Student: The target is a LuxR family transcriptional regulator from Streptomyces: MTAPALPGPSPHGGGPAPYLTDTQTLVLHRFAEGHTCRQIARELGVSEVTVRGYSQRLQGALGAETIAHAVHLAHQLGMLNDLPRSVRRGLSPELVEVLRLVAAGMPDSRIAQVLDRPVYTVSDQVKRLRQRLGARDRSHAAVLGMAAGLVRPQDIDAA

The starting antibody Fv, numbered sequentially along each chain, is: VH: QVQLVQSGAEVKKPGASVKVSCKASGYTFTSSVIEWVRQAPRQGLEWMGEIYPNDGDTRLNQKFKDRVTMTRDTSTSTVYMELSSLRSEDTAVYYCARPRKKKPFAYWGQGTLVTVSS VL: DIVMTQTPLSLSVTPGQPASISCRSSQSLLYDYGLTALYWYLHKPGQPPQLLIYEASNRLSGVPDRFSGSGSGTDFTLKISRVEAEDVGVYYCMQGRSSPPTFGGGTKVEIK

Modelled complex:
């Protein structure tokens, strides 16, 4: 990416999609569905260290610095089109609004200020959106929201 | 500027229901949650729940969840709290309130006295 | 639910003298690195409650500077440096850290 010689994750959409192996593709989809390294390791019959290795390699292939970033880029490139849509139907408009601000990286105090809600309300809303998405933490909720089409790439980049 | 105006006092018998209204003005009705708090003489202040006027979604205190319903009417900028199966211990002043800049219960309605007596 | 314990239950204060109200929470009210979800309300007779102090120590605009809040974690204090007649009422602490928000039992302040 710092070198201009390689077709990388291009914002233009006209370049070739990064090649992933079948295993890397499976692991990417499992992360996009909210699974942990431990769950993926158990499913694949390998160690967690091995799954972290797959994660690092797929991040490298996509030009991503984190797994959430990799899922974001994969979504932009159309690599996640086969994800189940059932995740999308569990959130009210109020929870989607909160999810987008979570994806922007806002802590509860900032979300409370932006939405003019008490912090105990926001904290409960983050808990509920995580439960409905099957997310283990805020970053995972952002990833699942991206995969379900509830969070757009610009929601993350505006942060 | 911001006003929350509630319906008048009510006297009810045990087992009945009461529906208290709260009309909002001076701000965009759908832009803020509206919360309900009651003040009973021996029990102090108690949060009952809240409603999101934009979509009508609610979050209720588990103590009341089977007896409380909260609704809104966006055409009149009004929220409603209905408490059913009334008991004498439900005698209280019921307030609607809303936050300001994340400060909870910053604006209050004038209160509605509900008296439950035989 | 987070339990809020206020002491004393009542204060009878000579006008011009200080008053101090204690509030203790059953869990820490810290959030988002150094923010504290603790609030003080005054409920005067015939009026709805009014917010005095937010985030443990910040006075709401229009609240006299004789009111001050302090504390962190689980232990909080509201002080009135010189009690005046208009300060009569019931004072409540409230936690806004976790749902449901919960109030202390109240402290009635009277002039003797």
């Amino acid at each position: 990416m710092t070198a201009p010689a390689l077709p990388g994750p291009s914002p233009h959409g006209g370049g070739p999609a990064p090649y992933l192996t079948d295993t890397q593709t499976l692991v990417l989809h499992r992360f996009a569905e909210g699974h942990t390294c431990r769950q993926i390791a158990r499913e694949l019959g390998v160690s967690e260290v091995t799954v972290r290795g797959y994660s690092q390699r797929l991040q490298g292939a996509l030009g991503a610095e984190t797994i959430a970033h990799a899922v974001h880029l994969a979504h932009q490139l159309g690599m996640l089109n086969d994800l189940p849509r059932s995740v999308r139907r569990g959130l009210s408009p109020e929870l989607v609004e909160v999810l987008r601000l979570v994806a922007a990286g806002m802590p509860d105090s900032r979300i409370a200020q932006v939405l003019d809600r008490p912090v105990y309300t926001v904290s409960d809303q983050v808990k509920r959106l995580r439960q409905r998405l099957g997310a283990r933490d805020r970053s995972h909720a952002a990833v699942l929201g991206m995969a379900a089409g509830l969070v757009r790439p610009q929601d993350i980049d505006a942060a | 500027q911001v006003q929350l105006v509630q319906s008048g006092a009510e006297v009810k018998k045990p087992g009945a229901s009461v529906k208290v209204s709260c009309k909002a003005s001076g701000y965009t009705f759908t832009s803020s949650v509206i919360e309900w708090v009651r003040q009973a003489p021996r029990q102090g202040l108690e949060w009952m729940g809240e409603i999101y006027p934009n979509d009508g979604d609610t979050r209720l205190n588990q103590k009341f969840k089977d007896r409380v319903t909260m609704t809104r009417d966006t055409s009149t900028s009004t929220v409603y709290m209905e408490l059913s199966s009334l008991r004498s211990e439900d005698t209280a002043v019921y307030y609607c309130a809303r936050p300001r800049k994340k400060k909870p219960f910053a604006y209050w309605g004038q209160g509605t006295l509900v008296t439950v007596s035989s | 639910d987070i339990v809020m314990t206020q002491t004393p239950l009542s204060l009878s204060v000579t006008p011009g003298q200080p008053a101090s109200i204690s509030c203790r929470s059953s869990q820490s009210l810290l959030y988002d690195y150094g923010l504290t979800a603790l609030y003080w309300y005054l409920h005067k007779p015939g009026q709805p409650p009014q917010l005095l102090i937010y985030e443990a120590s910040n006075r709401l605009s229009g609240v006299p500077d004789r009111f001050s809040g302090s504390g962190s974690g689980t232990d909080f204090t509201l002080k009135i440096s010189r009690v005046e007649a208009e300060d009569v009422g019931v004072y409540y602490c409230m936690q806004g850290r976790s749902s449901p928000p919960t109030f202390g039992g109240g402290t009635k302040v009277e002039i003797k």

Tutor: All structures and binding effects here are model predictions, not experimental findings.

Student: How does heavy Ser31→Asp rate as a first step?

Tutor: Harmful, the model predicts. Neither version has a reliable pose, so contacts cannot explain why. Ser31 stays.

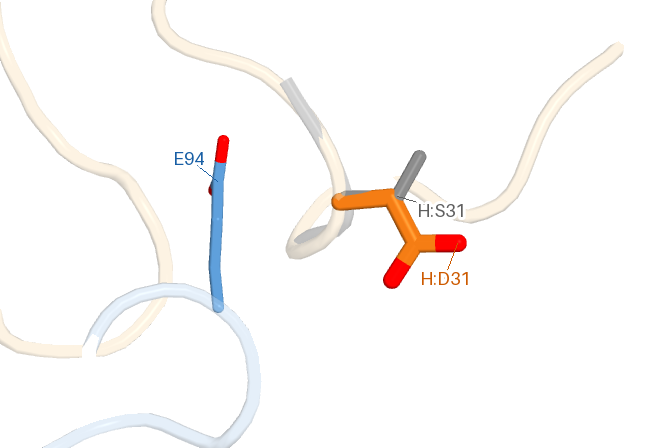
Heavy Ser31→Asp near target Glu94, with the old binder overlaid on the new pose, the old side chain gray, the new orange and the target blue. In every panel, a dashed line is a polar contact in that particular model; the discussion ignores those that don't recur across predictions.

Student: Will the target be bound less tightly after heavy Asn54→Ser?

Tutor: No, about equally tightly, by prediction. The antibody's placement remains uncertain, and Asn54 stays.

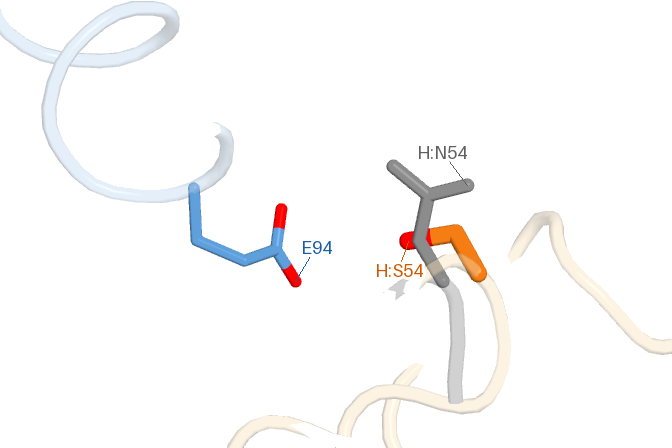
Heavy Asn54→Ser near target Glu94.

Student: Heavy Tyr52→Phe: keep or toss?

Tutor: Keep; predicted binding improves. A credible pose emerges, with Phe52 in CDR-H2 resting against target Glu94, Arg117 and Thr121. Only a hydroxyl is removed, which suggests that this spot suits a ring with no polar tip to bury.

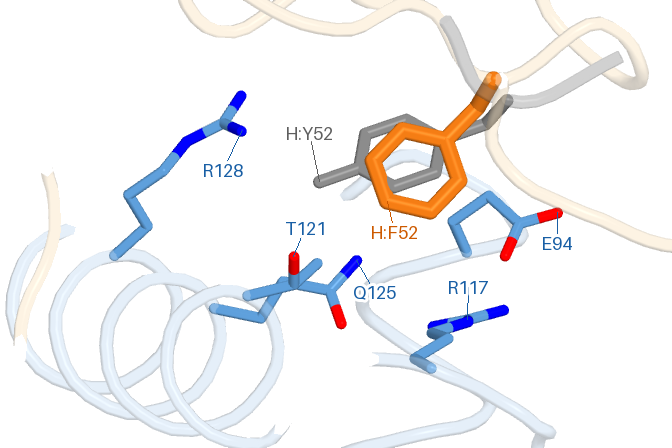
Heavy Tyr52→Phe with target Glu94, Arg117 and Thr121.

Student: Is light Pro101→Tyr predicted to strengthen or weaken binding?

Tutor: To weaken it greatly, so the proline stays. This CDR-L3 residue lies against target Tyr120, and the variant has no dependable pose. Tyrosine may crowd the site or alter a loop shape that proline holds.

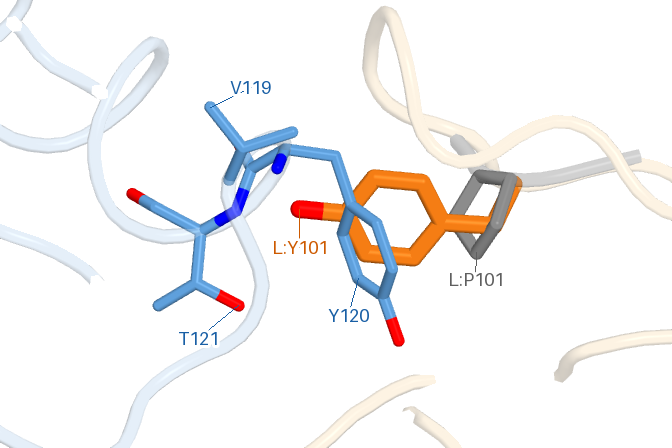
Light Pro101→Tyr overlaid on the earlier pose, with target Val119, Tyr120 and Thr121.

Student: Rate heavy Lys101→Gly/light Ala37→Leu.

Tutor: Beneficial, by prediction, and both carry forward. In CDR-H3, Gly101 keeps lysine's backbone hydrogen bond to target Asp116 and adds one to the backbone of target Arg117, perhaps because glycine bends more freely. In CDR-L1, Leu37 makes hydrophobic contact with target Val119, which alanine only grazed. Nearby, light Tyr31 trades target Ser109 for Asp108. Neither substitution can take the credit alone.

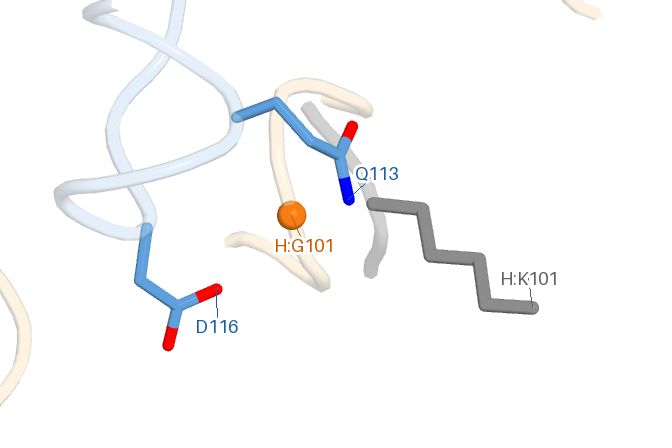
Heavy Lys101→Gly with target Gln113 and Asp116.

Student: Will binding be looser after light Tyr33→Glu/light Ser99→Gln?

Tutor: No, it is predicted to tighten, making this the best design so far. Glu33 keeps tyrosine's contact with target Pro107 and adds a hydrogen bond to target Ser109. Ser99 hardly reached target Tyr120, whereas the longer Gln99 lies against it and target Asp124. Either substitution, or both, may be responsible.

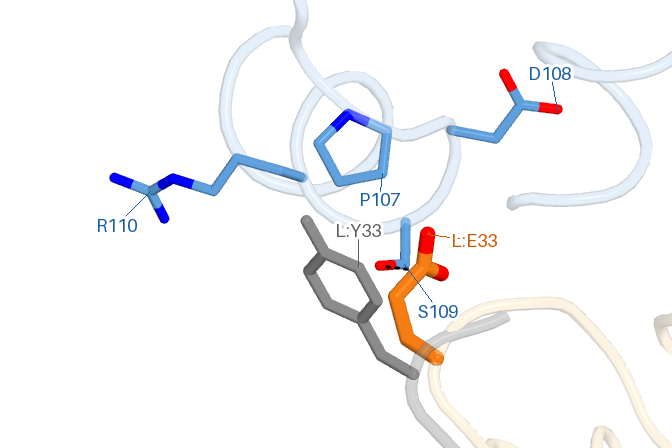
Light Tyr33→Glu with target Pro107, Asp108 and Ser109.

Student: Heavy Lys102→Trp/light Ser98→Phe: keep or toss?

Tutor: Toss; predicted binding worsens sharply. Lys102 runs along target Ser109, Ala112, Gln113 and Val119, and its backbone hydrogen-bonds to Gln113. Tryptophan retains only the packing against Ala112 and Gln113. The pose shifts, and heavy Ser32, Arg98 and Gly101 lose their bonds to target Asp116, possibly because the bulky ring fits poorly. Light residue 98 merely brushes target Tyr120 either way.

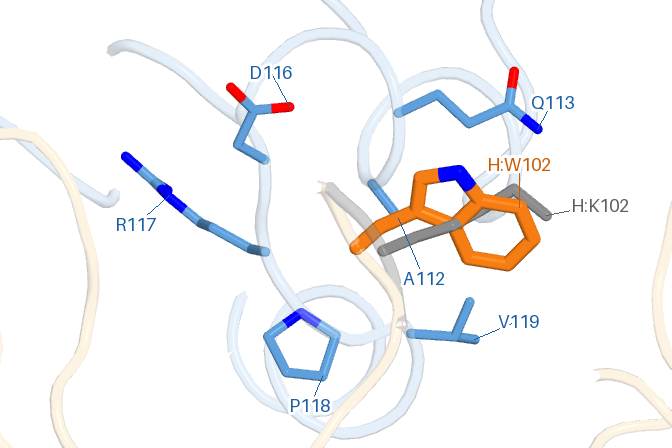
Heavy Lys102→Trp with target Ala112, Gln113 and Asp116, the old binder overlaid on the new pose.

Student: Should heavy Ser32→Asn/heavy Asp55→Arg strengthen or weaken binding?

Tutor: Neither; predicted binding stays about the same, and the pair is set aside. Arg55 removes a negative charge beside target Glu94 and meets target Pro93. However, Asn32 in CDR-H1 loses serine's hydrogen bond to the target's Asp116 backbone, and heavy Asp57 loses its salt bridge to target Arg128. Gains and losses may cancel.

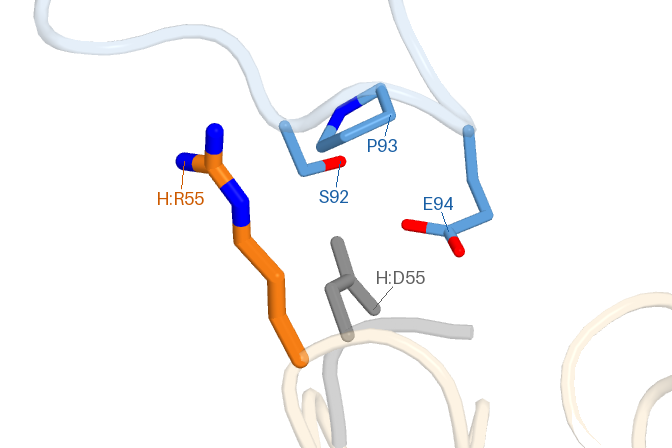
Heavy Asp55→Arg with target Ser92, Pro93 and Glu94.

Student: How does heavy Ser32→Arg/heavy Lys102→Val rate?

Tutor: Harmful, in the model, so both are dropped. Arg32 replaces serine's hydrogen bond with a salt bridge to target Asp116, but heavy Arg98 loses its own bridge there, and heavy Gly101 loses its backbone bonds. The short, branched Val102 also gives up target Ser109 and Val119. The new bridge apparently cannot repay these losses.

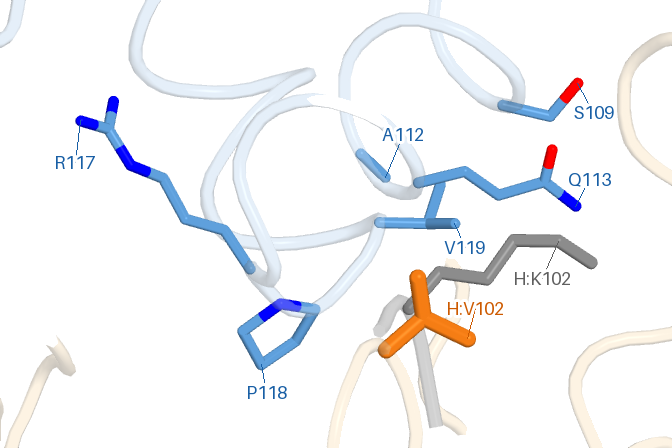
Heavy Lys102→Val with target Ser109, Ala112, Gln113 and Val119.

Student: Will the target be held less tightly after heavy Gly101→Leu/light Glu33→Tyr?

Tutor: Yes, less tightly, by prediction, so neither stays. Leu101 still bonds to target Asp116 but no longer to the target's Arg117 backbone. Tyr33 still touches target Pro107 but loses the bond to target Ser109. This step undoes hydrogen bonds gained earlier, which may explain the decline.

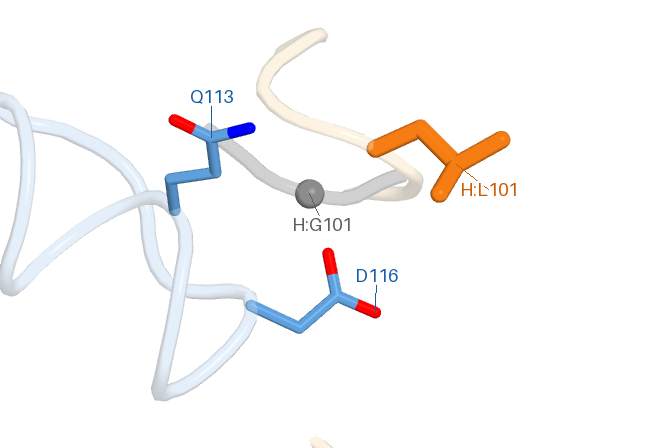
Heavy Gly101→Leu with target Gln113 and Asp116.

Student: Heavy Lys102→Phe/heavy Phe105→Tyr: keep or toss?

Tutor: Toss; modelled binding worsens. Tyr105 hydrogen-bonds to target Tyr120, which phenylalanine only skimmed, but Phe102 has no lasting contact to replace lysine's. Bonds to target Asp116 and Arg117 also disappear, probably outweighing the gain.

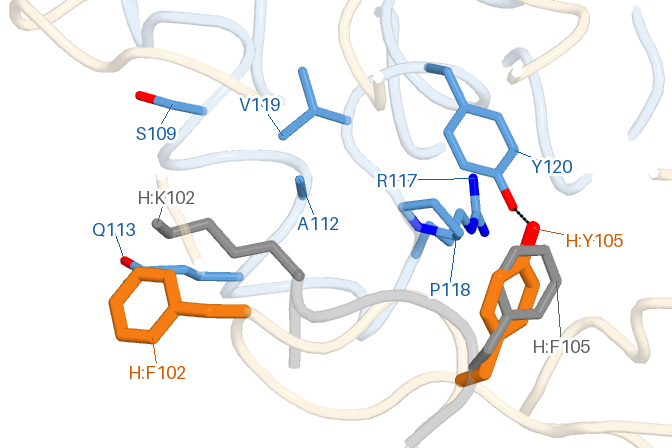
Heavy Lys102→Phe/heavy Phe105→Tyr with target Ala112, Gln113, Val119 and Tyr120.

Student: Is heavy Glu50→Arg/heavy Gly101→Leu expected to strengthen or weaken binding?

Tutor: It is expected to weaken it severely, and is discarded. Glu50 in CDR-H2 hydrogen-bonds to target Thr121, while Gly101 bonds to target Asp116 and Arg117. The variant cannot be placed reliably, so blaming the reversed charge or the lost flexibility is conjecture.

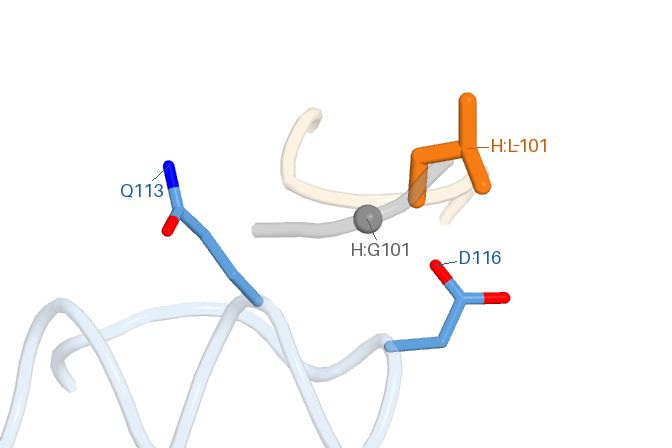
Heavy Gly101→Leu with target Gln113 and Asp116.

Student: Rate heavy Lys102→Ser/light Gln99→Leu.

Tutor: Neutral, the model suggests, so the best design so far stands. Ser102 covers less surface than lysine, but keeps the backbone bond to target Gln113 and adds another through its hydroxyl, which may compensate. Leu99 meets target Tyr120 and Asp124 just as glutamine does, so reach may matter more than polarity there.

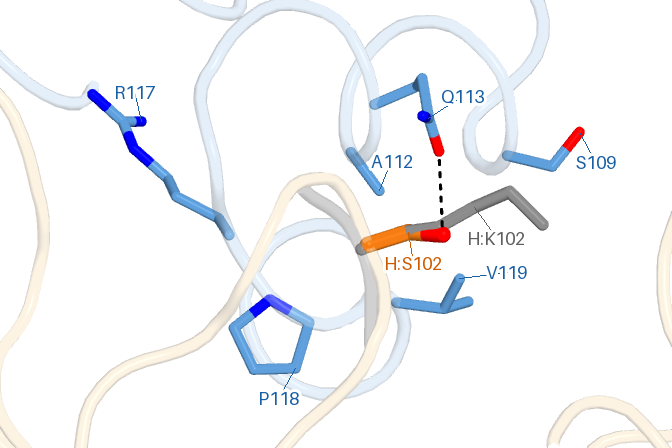
Heavy Lys102→Ser with target Ser109, Ala112, Gln113 and Val119.

Student: Will the target be bound less tightly after heavy Phe52→Tyr/light Glu33→Tyr?

Tutor: Yes, far less tightly in the prediction, so both reversions are dropped. Tyr52 keeps target Glu94 but loses target Arg117 and Thr121, and Tyr33 again lacks the bond to target Ser109. That fits the earlier benefit of Phe52 alone, though this step cannot divide the blame.

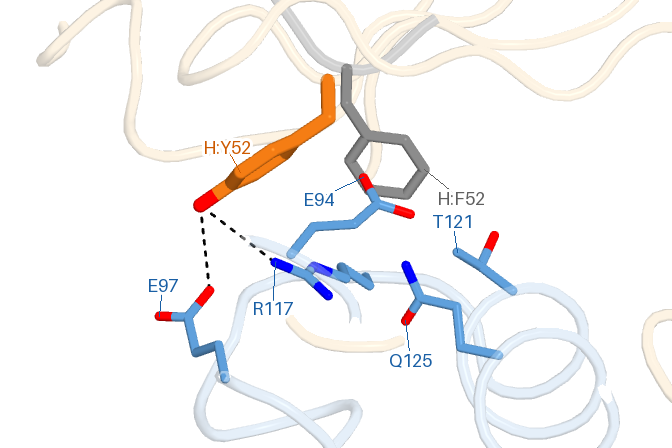
Heavy Phe52→Tyr with target Glu94, Arg117 and Thr121.

Student: Which design is best overall?

Tutor: The one with heavy Tyr52→Phe/Lys101→Gly and light Tyr33→Glu/Ala37→Leu/Ser99→Gln. It is predicted to bind far better than the start, with moderate confidence in its interface: VH: QVQLVQSGAEVKKPGASVKVSCKASGYTFTSSVIEWVRQAPRQGLEWMGEIFPNDGDTRLNQKFKDRVTMTRDTSTSTVYMELSSLRSEDTAVYYCARPRGKKPFAYWGQGTLVTVSS VL: DIVMTQTPLSLSVTPGQPASISCRSSQSLLYDEGLTLLYWYLHKPGQPPQLLIYEASNRLSGVPDRFSGSGSGTDFTLKISRVEAEDVGVYYCMQGRSQPPTFGGGTKVEIK

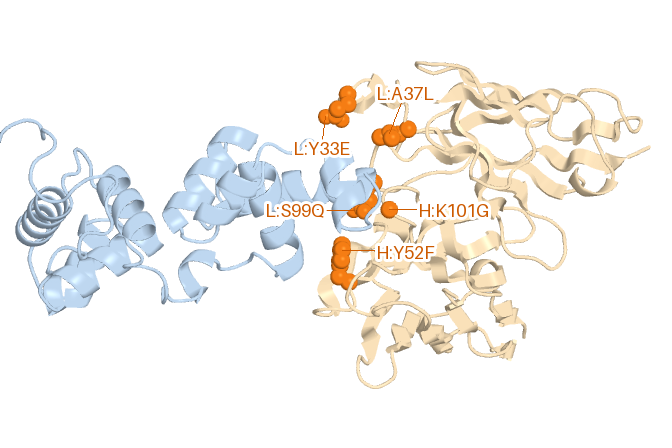
The final complex, with the target pale blue, the binder pale orange and the substituted side chains as orange spheres.

Student: What does this target want from a binder?

Tutor: The predictions favor a close fit along target Asp116 to Thr121. The clearest evidence is for phenylalanine at heavy 52, against target Arg117 and Thr121, and proline at light 101, against target Tyr120. Paired substitutions support flexible glycine at heavy 101, hydrogen-bonding glutamate at light 33, hydrophobic leucine at light 37, and a side chain longer than serine at light 99. Around these, heavy Arg98, Arg59 and Asp57 form salt bridges to target Asp116, Asp124 and Arg128, respectively.

At heavy 102, the predictions favor lysine or serine over aromatics or valine, and they disfavor leucine at heavy 101 and arginine at heavy 32 or 50, although all of that evidence comes from pairs. Above all, they favor preserving the bonds to target Asp116 and Arg117 over trading them for new contacts elsewhere.